# Nanobody substitutions against citrate lyase subunit beta

The target is citrate lyase subunit beta/citryl-CoA lyase, possibly a single domain of it. The binder is a 115-residue nanobody, and both chains are numbered sequentially, without an antibody numbering scheme.

Target sequence: MTPRSYLYVPADQPRLLAGAAGRGADALIVDLEDAVAVPHKGSARTAAAGYLDTGTAWVRINADAVAEDLAAVADRPGLAGLVVPKAEPALLSEVDRLLESRDVPVLALLETARGLRDLHAVAGSPRVVRLGLGEADLTGELHLRPGPDRVELWPIRSAVVVASAAAGLLPPVGPVHTEVRDLSALERTTELLLRQGFRARTAITPTQVATINAVFTPSPEEVERARATVALLSGSTGVAVDADGRMVDEAVVRSAREVLARSDRLQEQ

Starting nanobody: QLQLVESGGGLVQAGGSMRLSCAASRNFTFVLMGWHRQAPGKQRELVAKIEDGEINYADSVKGRFTISRDNTKNTVYLQMNSLKVEDTAVYYCAAQWKYTGRLYWGQGTQVTVSS

Predicted complex (target, then binder):
Amino acid sequence: MTPRSYLYVPADQPRLLAGAAGRGADALIVDLEDAVAVPHKGSARTAAAGYLDTGTAWVRINADAVAEDLAAVADRPGLAGLVVPKAEPALLSEVDRLLESRDVPVLALLETARGLRDLHAVAGSPRVVRLGLGEADLTGELHLRPGPDRVELWPIRSAVVVASAAAGLLPPVGPVHTEVRDLSALERTTELLLRQGFRARTAITPTQVATINAVFTPSPEEVERARATVALLSGSTGVAVDADGRMVDEAVVRSAREVLARSDRLQEQ
Amino acid sequence: QLQLVESGGGLVQAGGSMRLSCAASRNFTFVLMGWHRQAPGKQRELVAKIEDGEINYADSVKGRFTISRDNTKNTVYLQMNSLKVEDTAVYYCAAQWKYTGRLYWGQGTQVTVSS
Repeated sequence: MTPRSYLYVPADQPRLLAGAAGRGADALIVDLEDAVAVPHKGSARTAAAGYLDTGTAWVRINADAVAEDLAAVADRPGLAGLVVPKAEPALLSEVDRLLESRDVPVLALLETARGLRDLHAVAGSPRVVRLGLGEADLTGELHLRPGPDRVELWPIRSAVVVASAAAGLLPPVGPVHTEVRDLSALERTTELLLRQGFRARTAITPTQVATINAVFTPSPEEVERARATVALLSGSTGVAVDADGRMVDEAVVRSAREVLARSDRLQEQ
Repeated sequence: QLQLVESGGGLVQAGGSMRLSCAASRNFTFVLMGWHRQAPGKQRELVAKIEDGEINYADSVKGRFTISRDNTKNTVYLQMNSLKVEDTAVYYCAAQWKYTGRLYWGQGTQVTVSS
């Protein structure tokens, strides 16, 4: 199943870990990085390892402590994959080397200027199956002052979407929404990400999960329209016109098939 | 990135046999491994695949070719018997990693069957 939502859970919060699977997220990210203060990194590794003995999650590692983090989690049965923050080709090569023969995928976060400079190498790195964005880190490093629509970041979003498609990766994961009490803004910004080519988003609180899932779930109306579009070219090699007078060709049918594929994957649950 | 390396191709007389091998550079869990071929001026076509434990052959090779897989080395084999001139093609290894929906391809190995 391709996740629509990834819920961050700080690894040093065992009560949150215990309840996290019941909050509706398609995937969990047990966080060893920014959500965990430096003095707590050791106990966080122990808690993450313990969770992964019976639970399933991705783990966000520390870029400056890869070996220690992997020693704790790489062999645990519940490890779904690694989220690599501040992803750059050298860091991803080190992760790959330390994982050896283990069958572990990587979600690479683009959140540094150097990572963006080397974006296509990041997307082509071993084990990378998906890209994500850390817009807070980028805003700080690039000295941006984004307005409410975050237009200053749209060229970066587009570059990540293109790099994902060019490397044959899953569509990228959208950045967190830091205004945790503003669910209508969460909905609008997630809808923008969907239109921009994203098919998932990270959540920082459980209250965001349902909204994220809903936006990335095709509506019954969208599914019906997609089925009608595919049917118009069924048995045809050319073009057709839909009920609204719009041209339907193979490109339009490809878009409709993607909608149906997302709907079908969700029904497999 | 993931590399698939074919070996075992070359020249063989009609009626002969040949075995192709393909090894993946990573020990990933592949849900599909298989072989395609492309003759000059033709489209690439499926020859044989193993997908989720099920084996499929193109009609043109059934009874003559056998695909097998060594999961401990992430290697797939194609045993080709009773070769015909029509089997002359570049043979490509294909694999699908369980975490992605795309096929990975090898660079191909030439098989030439002389009469």

The site is mostly loop, comprising target Glu100 through Pro105, Ser125 through Val129, Gly168 and Leu169, with helices supplying Asp96, Ala123, Gly124 and Ala167. The nanobody meets it with its CDR1 and CDR3 loops. All structures are modelled, and every binding outcome is a prediction drawn from them, not a measurement. Each mutant is compared with its parent, the best design so far.

## 1. Thr29 to Val and Tyr99 to Phe

Changing Thr29 to Val and Tyr99 to Phe is predicted to weaken binding. In the parent, CDR1 Thr29 hydrogen-bonds to target Asp103 through backbone and side chain, while CDR3 Tyr99 rests against target Asp103 and Pro105. Both substitutions remove a hydroxyl, but the mutant has no reliable pose, and neither can be singled out.

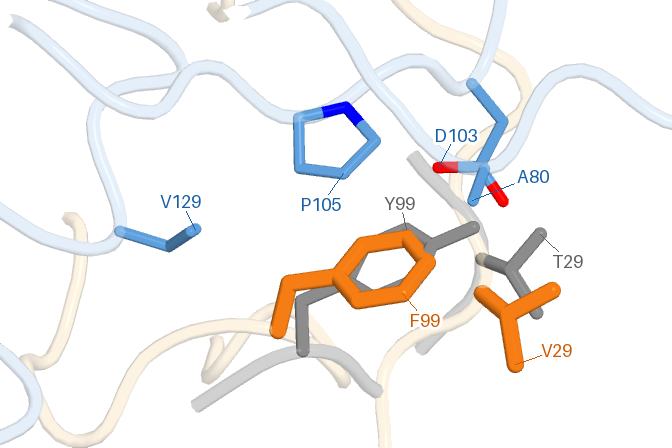
Thr29 to Val and Tyr99 to Phe, with old side chains gray, new ones orange, and target residues including Asp103 and Pro105 blue. Dashes in these pictures mark polar contacts in a single prediction; only those that persist from model to model count as bonds in the text.

## 2. Trp97 to Tyr

Trp97 to Tyr underperforms in silico. This CDR3 tryptophan hydrogen-bonds to target Asp103 and lies against target Pro105 and Arg127. The mutant's placement is uncertain, but the smaller tyrosine may be unable to supply both the bond and the packing.

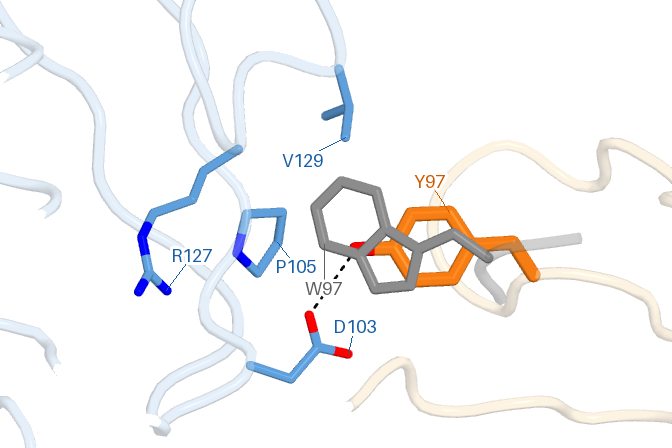
Trp97 to Tyr beside target Asp103, Pro105, Arg127 and Val129.

## 3. Phe30 to Leu

Predicted binding weakens with Phe30 to Leu. This CDR1 residue has no persistent target contact and the mutant cannot be placed reliably, so contacts do not explain the loss. The ring may help shape the loop.

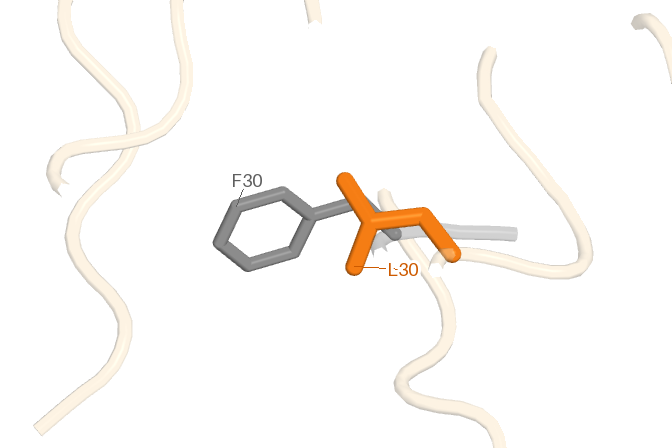
Phe30 to Leu, with no target residue near enough to draw.

## 4. Tyr99 to Arg

The Tyr99 to Arg mutant underperforms in silico. A flexible, charged chain replaces the ring that lies against target Asp103 and Pro105, and no convincing pose emerges. A nearby aspartate apparently does not make positive charge a substitute for that packing.

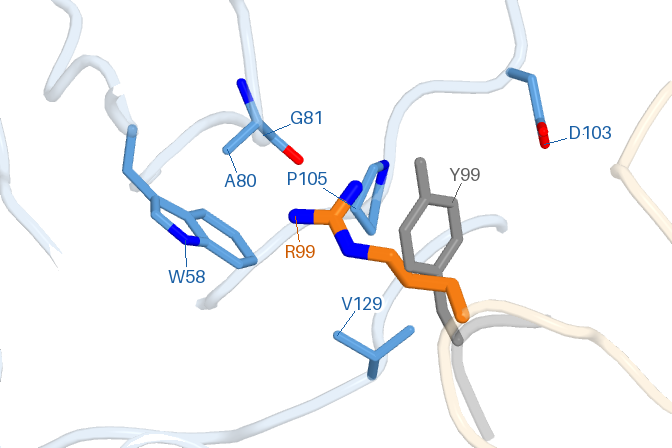
Tyr99 to Arg, overlaid on the parent's pose near target Asp103, Pro105 and Val129.

## 5. Trp97 to Gln and Tyr99 to Trp

Together, Trp97 to Gln and Tyr99 to Trp are predicted to weaken binding greatly. Both parent rings touch target Pro105, while the mutant's contacts are unresolved. Glutamine can donate hydrogen bonds but lacks a broad aromatic face, and a larger ring at 99 may bring a cost of its own.

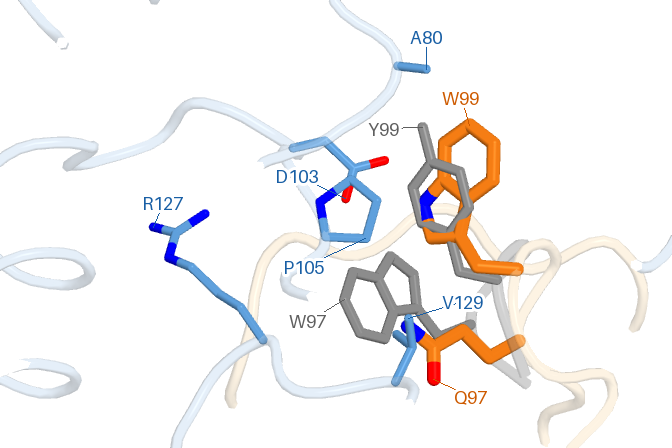
Trp97 to Gln and Tyr99 to Trp near target Asp103, Pro105 and Arg127.

## 6. Arg26 to Met

Arg26 to Met leaves predicted binding about the same. This CDR1 position trades a salt bridge with target Asp96 for packing against target Glu100 and Ser101. Binder Asn27 gains a backbone-to-backbone hydrogen bond with Ser101, and binder Phe28 gains packing against target Asp103 as Tyr99 loses it. The exchanges seem to cancel, and the parent is kept.

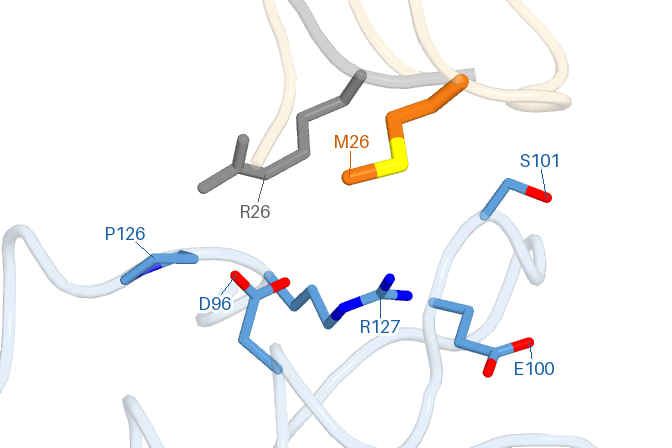
Arg26 to Met among target Asp96, Glu100 and Ser101.

## 7. Trp97 to Lys

Trp97 to Lys underperforms by a wide margin in silico, with no dependable pose. Lysine could in principle pair with target Asp103, but it offers no flat surface for target Pro105 and may be repelled by target Arg127.

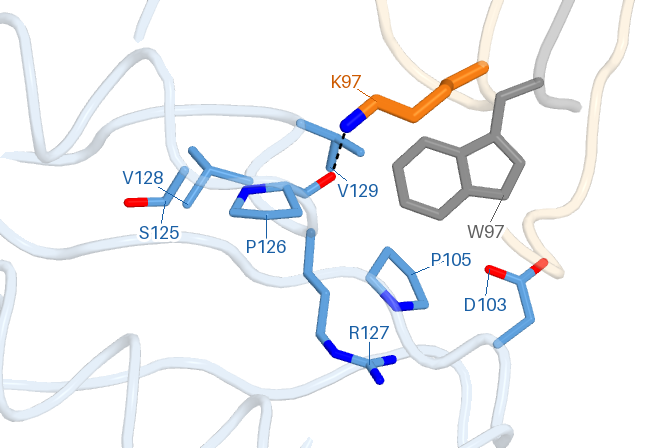
Trp97 to Lys with target Asp103, Pro105 and Ser125 through Val129.

## 8. Arg26 to Lys and Trp97 to Glu

Combining Arg26 to Lys with Trp97 to Glu is predicted to weaken binding sharply. Lysine keeps the charge that pairs with target Asp96, whereas glutamate removes the ring and puts an acid near target Asp103. The other Trp97 results make glutamate the likelier cause, though it is not tested alone and the mutant's pose is uncertain.

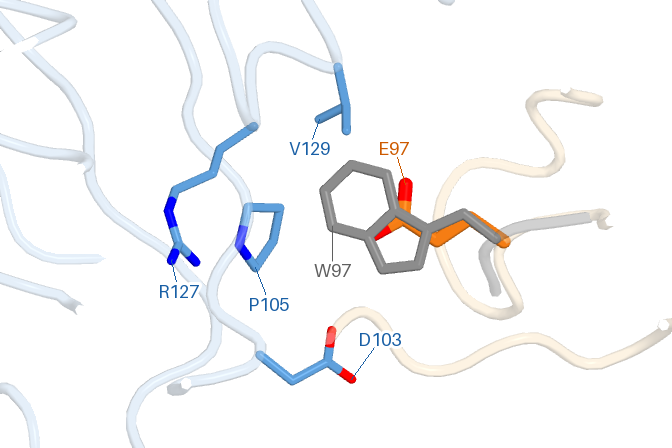
Trp97 to Glu, superimposed on the parent's pose beside target Asp103, Pro105 and Arg127.

## 9. Thr29 to Leu and Tyr99 to Trp

With Thr29 to Leu and Tyr99 to Trp, the nanobody underperforms heavily in silico. Leucine cannot make threonine's side-chain hydrogen bond to target Asp103, and tryptophan may fit poorly against target Pro105. No trustworthy pose is available to distinguish these explanations.

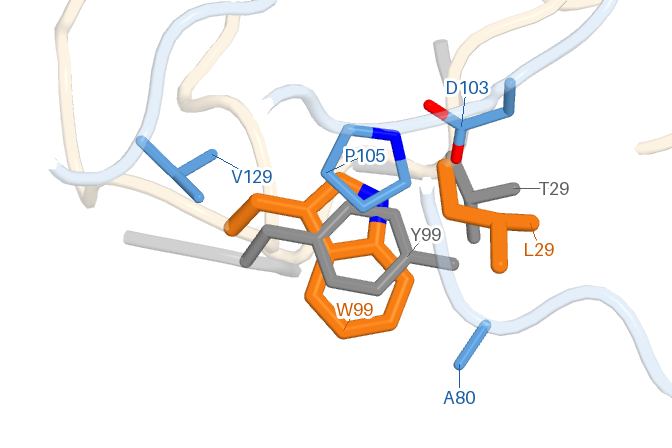
Thr29 to Leu and Tyr99 to Trp near target Asp103, Pro105 and Val129.

## 10. Gly101 to Glu

Gly101 to Glu is predicted to strengthen binding. Neither residue holds a steady target contact from this CDR3 position here, so contacts leave the gain unexplained. One possibility is that replacing a flexible glycine steadies the loop. This mutant becomes the parent.

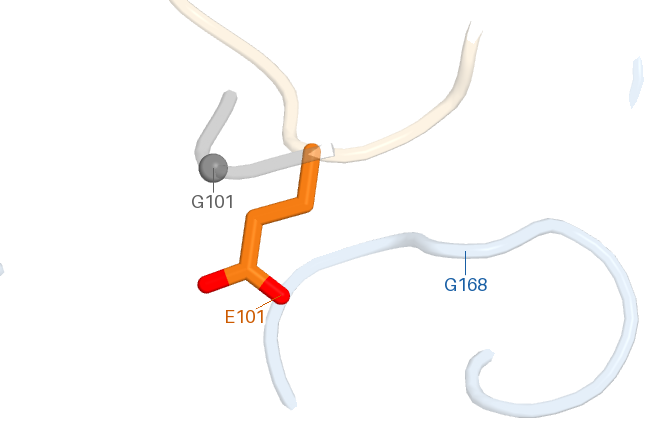
Binder Gly101 to Glu near target Gly168.

## 11. Lys98 to His and Arg102 to Asn

Predicted binding weakens greatly with Lys98 to His and Arg102 to Asn. In the parent's CDR3, Lys98 only grazes target Asp103, and Arg102 leans on target Gly168. The mutant has no settled pose. Losing these long, positive side chains may matter more than their modest contacts suggest, but their separate effects are unknown.

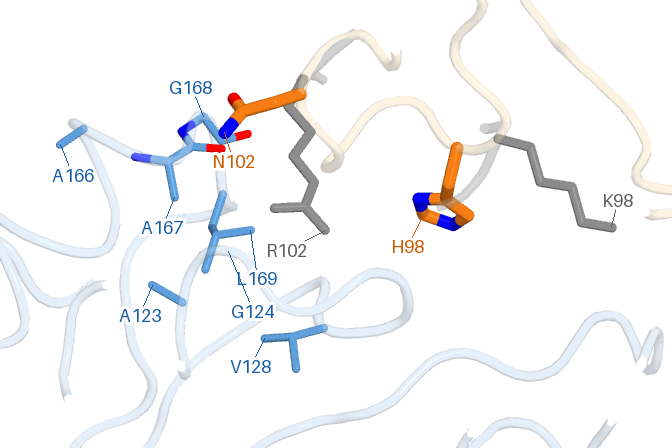
Binder Lys98 to His and Arg102 to Asn, overlaid on the parent's pose with target Gly124, Ala167 and Gly168.

## 12. Phe28 to Trp

Phe28 to Trp outperforms the parent in silico. Phenylalanine at this CDR1 position packs only against target Arg127, while tryptophan also reaches target Asp103 and Pro126. Binder Thr100 gains packing against target Val129 as well. The larger ring probably helps by spanning neighbouring target loops. Trp28 is carried forward with Glu101.

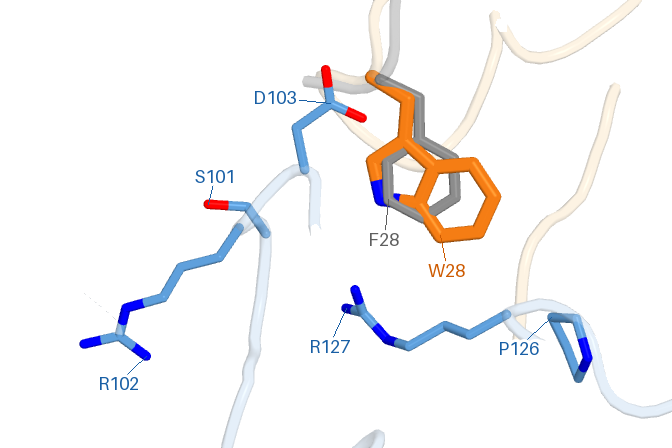
Phe28 to Trp beside target Asp103, Pro126 and Arg127.

## 13. Trp28 to Phe and Trp97 to Arg

Trp28 to Phe with Trp97 to Arg is predicted to weaken binding severely, and the mutant cannot be positioned with confidence. The first substitution reverses the previous gain. The second removes a ring that now contacts target Val104, Pro105, Arg127 and Val129 while hydrogen-bonding to Asp103. Arginine probably suits this largely nonpolar patch poorly, although both changes may contribute.

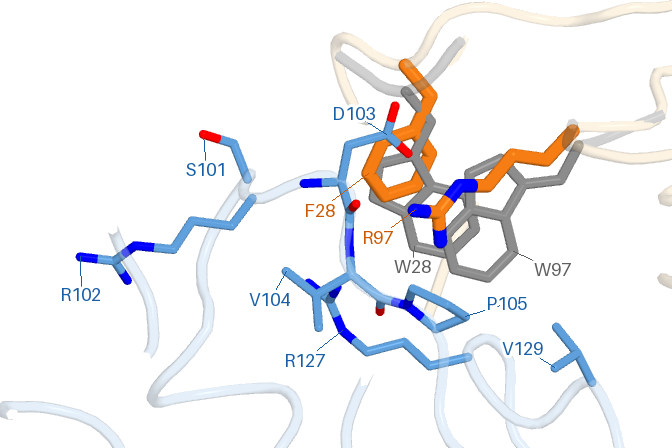
Trp28 to Phe and Trp97 to Arg, laid over the parent's pose near target Asp103, Pro105 and Arg127.

## 14. Trp28 to Glu and Tyr99 to Thr

The mutant carrying Trp28 to Glu and Tyr99 to Thr underperforms greatly in silico. Both parent rings lie against target Asp103, and Tyr99 also bonds to its backbone and covers target Pro105. The new contacts are unresolved, but lost aromatic surface and an acid near Asp103 are plausible costs.

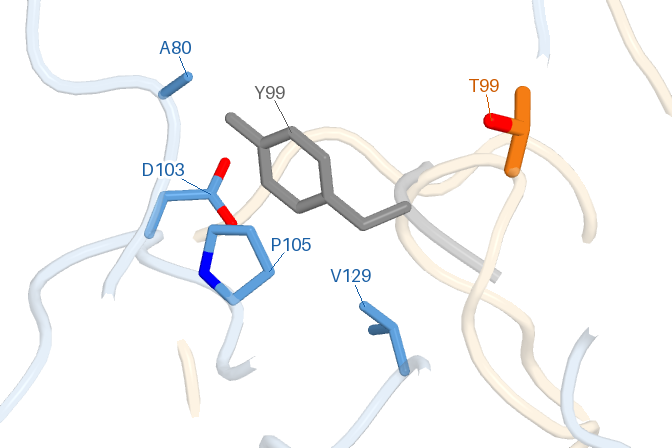
Tyr99 to Thr, superimposed on the parent's pose beside target Asp103, Pro105 and Val129.

## 15. Trp28 to Phe and Glu101 to Arg

Pairing Trp28 to Phe with Glu101 to Arg is predicted to weaken binding by a large margin. Phe28 retains only the contact with target Arg127. In the current parent, binder Glu101 forms a salt bridge with target Arg265, whereas arginine instead hydrogen-bonds to the backbone of target Leu169.

Elsewhere, binder Tyr99 and Arg102 lose hydrogen bonds to the backbones of target Asp103 and Gly124, respectively, and binder Thr100 leaves target Val129. New contacts from binder Arg26 to target Glu100 and from Tyr99 to Val129 apparently do not compensate. Either substitution could drive this rearrangement.

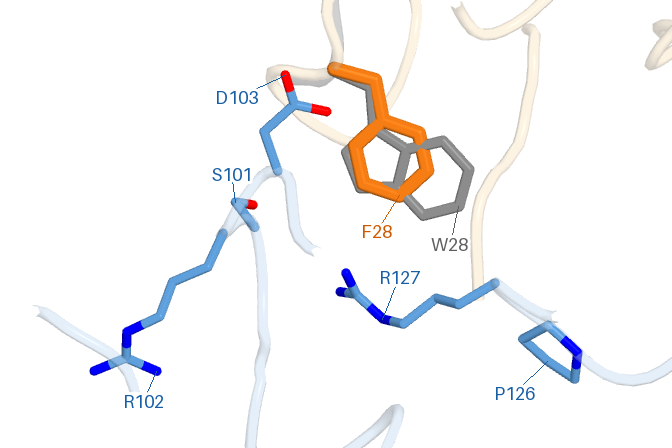
Trp28 to Phe near target Asp103, Pro126 and Arg127.

## 16. Arg26 to Ser and Thr29 to Lys

Arg26 to Ser with Thr29 to Lys outperforms the parent in silico. Serine gives up the salt bridge with target Asp96, but it removes a positive charge close to target Arg127 and settles against target Ser101. Binder Asn27 gains packing and hydrogen bonds with Ser101, including a backbone pairing. Lys29 keeps the backbone bond to target Asp103 and replaces threonine's side-chain bond with packing, while Trp28 stops packing there.

Reduced repulsion and a closer fit along Ser101 may explain the gain, though neither substitution is isolated. Both are carried forward.

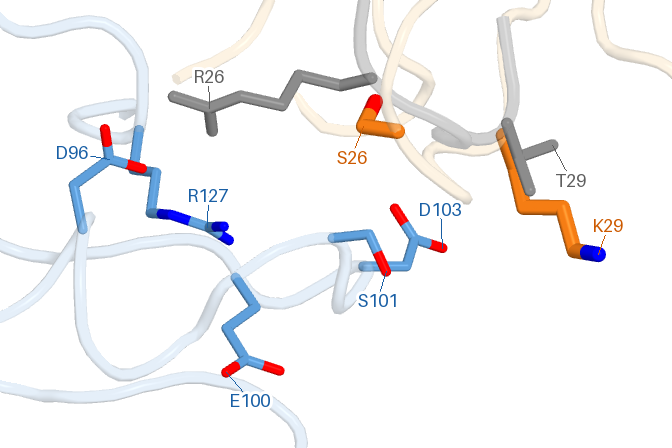
Arg26 to Ser and Thr29 to Lys among target Asp96, Ser101, Asp103 and Arg127.

## 17. Tyr104 to Pro

Tyr104 to Pro is predicted to weaken binding greatly. This CDR3 tyrosine lies against target Pro126 and hydrogen-bonds to its backbone. Proline has no hydrogen-bond donor and may also distort the nanobody's backbone, which could explain why no reliable pose is found.

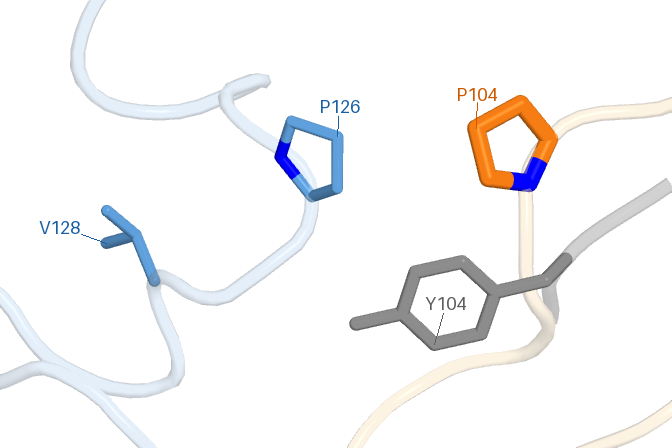
Tyr104 to Pro, overlaid on the parent's pose with target Pro126 and Val128.

## The resulting design and what the predictions favor

The best design is mutant 16, which carries Arg26 to Ser, Phe28 to Trp, Thr29 to Lys and Gly101 to Glu. It far outperforms the starting nanobody in silico, and its interface is modelled with confidence.

Final nanobody: QLQLVESGGGLVQAGGSMRLSCAASSNWKFVLMGWHRQAPGKQRELVAKIEDGEINYADSVKGRFTISRDNTKNTVYLQMNSLKVEDTAVYYCAAQWKYTERLYWGQGTQVTVSS

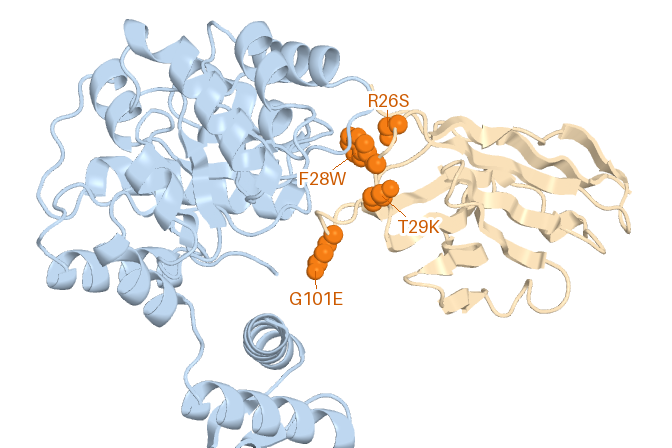
The final complex, with the target pale blue, the binder pale orange and side chains that differ from the start as orange spheres.

The predictions favor aromatic side chains laid over the target loops around Pro105 and Pro126, with polar contacts gathered on target Asp103. In CDR3, Trp97 supplies both packing and a hydrogen bond, while Tyr99 and Tyr104 cover the prolines. In the final model, binder Lys98 forms a salt bridge with Asp103, binder Thr100 touches target Val129, and binder Arg102 bonds to the backbone of target Gly124 and Ser125. Glutamate is preferred to glycine at binder position 101, although its target contact is inconsistent.

In CDR1, the predictions favor tryptophan at 28, where it covers target Pro126 and Arg127 and bonds to the backbone of target Arg102. A small serine at 26 and a lysine at 29 are favored as a pair, with Asn27 against target Ser101 and the backbone of 29 bonded to Asp103. The salt bridge to target Asp96 appears dispensable.

The substitutions to avoid are those that replace binder Trp97 or remove the rings at 99, 104 or even the noncontacting position 30. In particular, the predictions disfavor trading aromatic packing for a positive charge near target Asp103.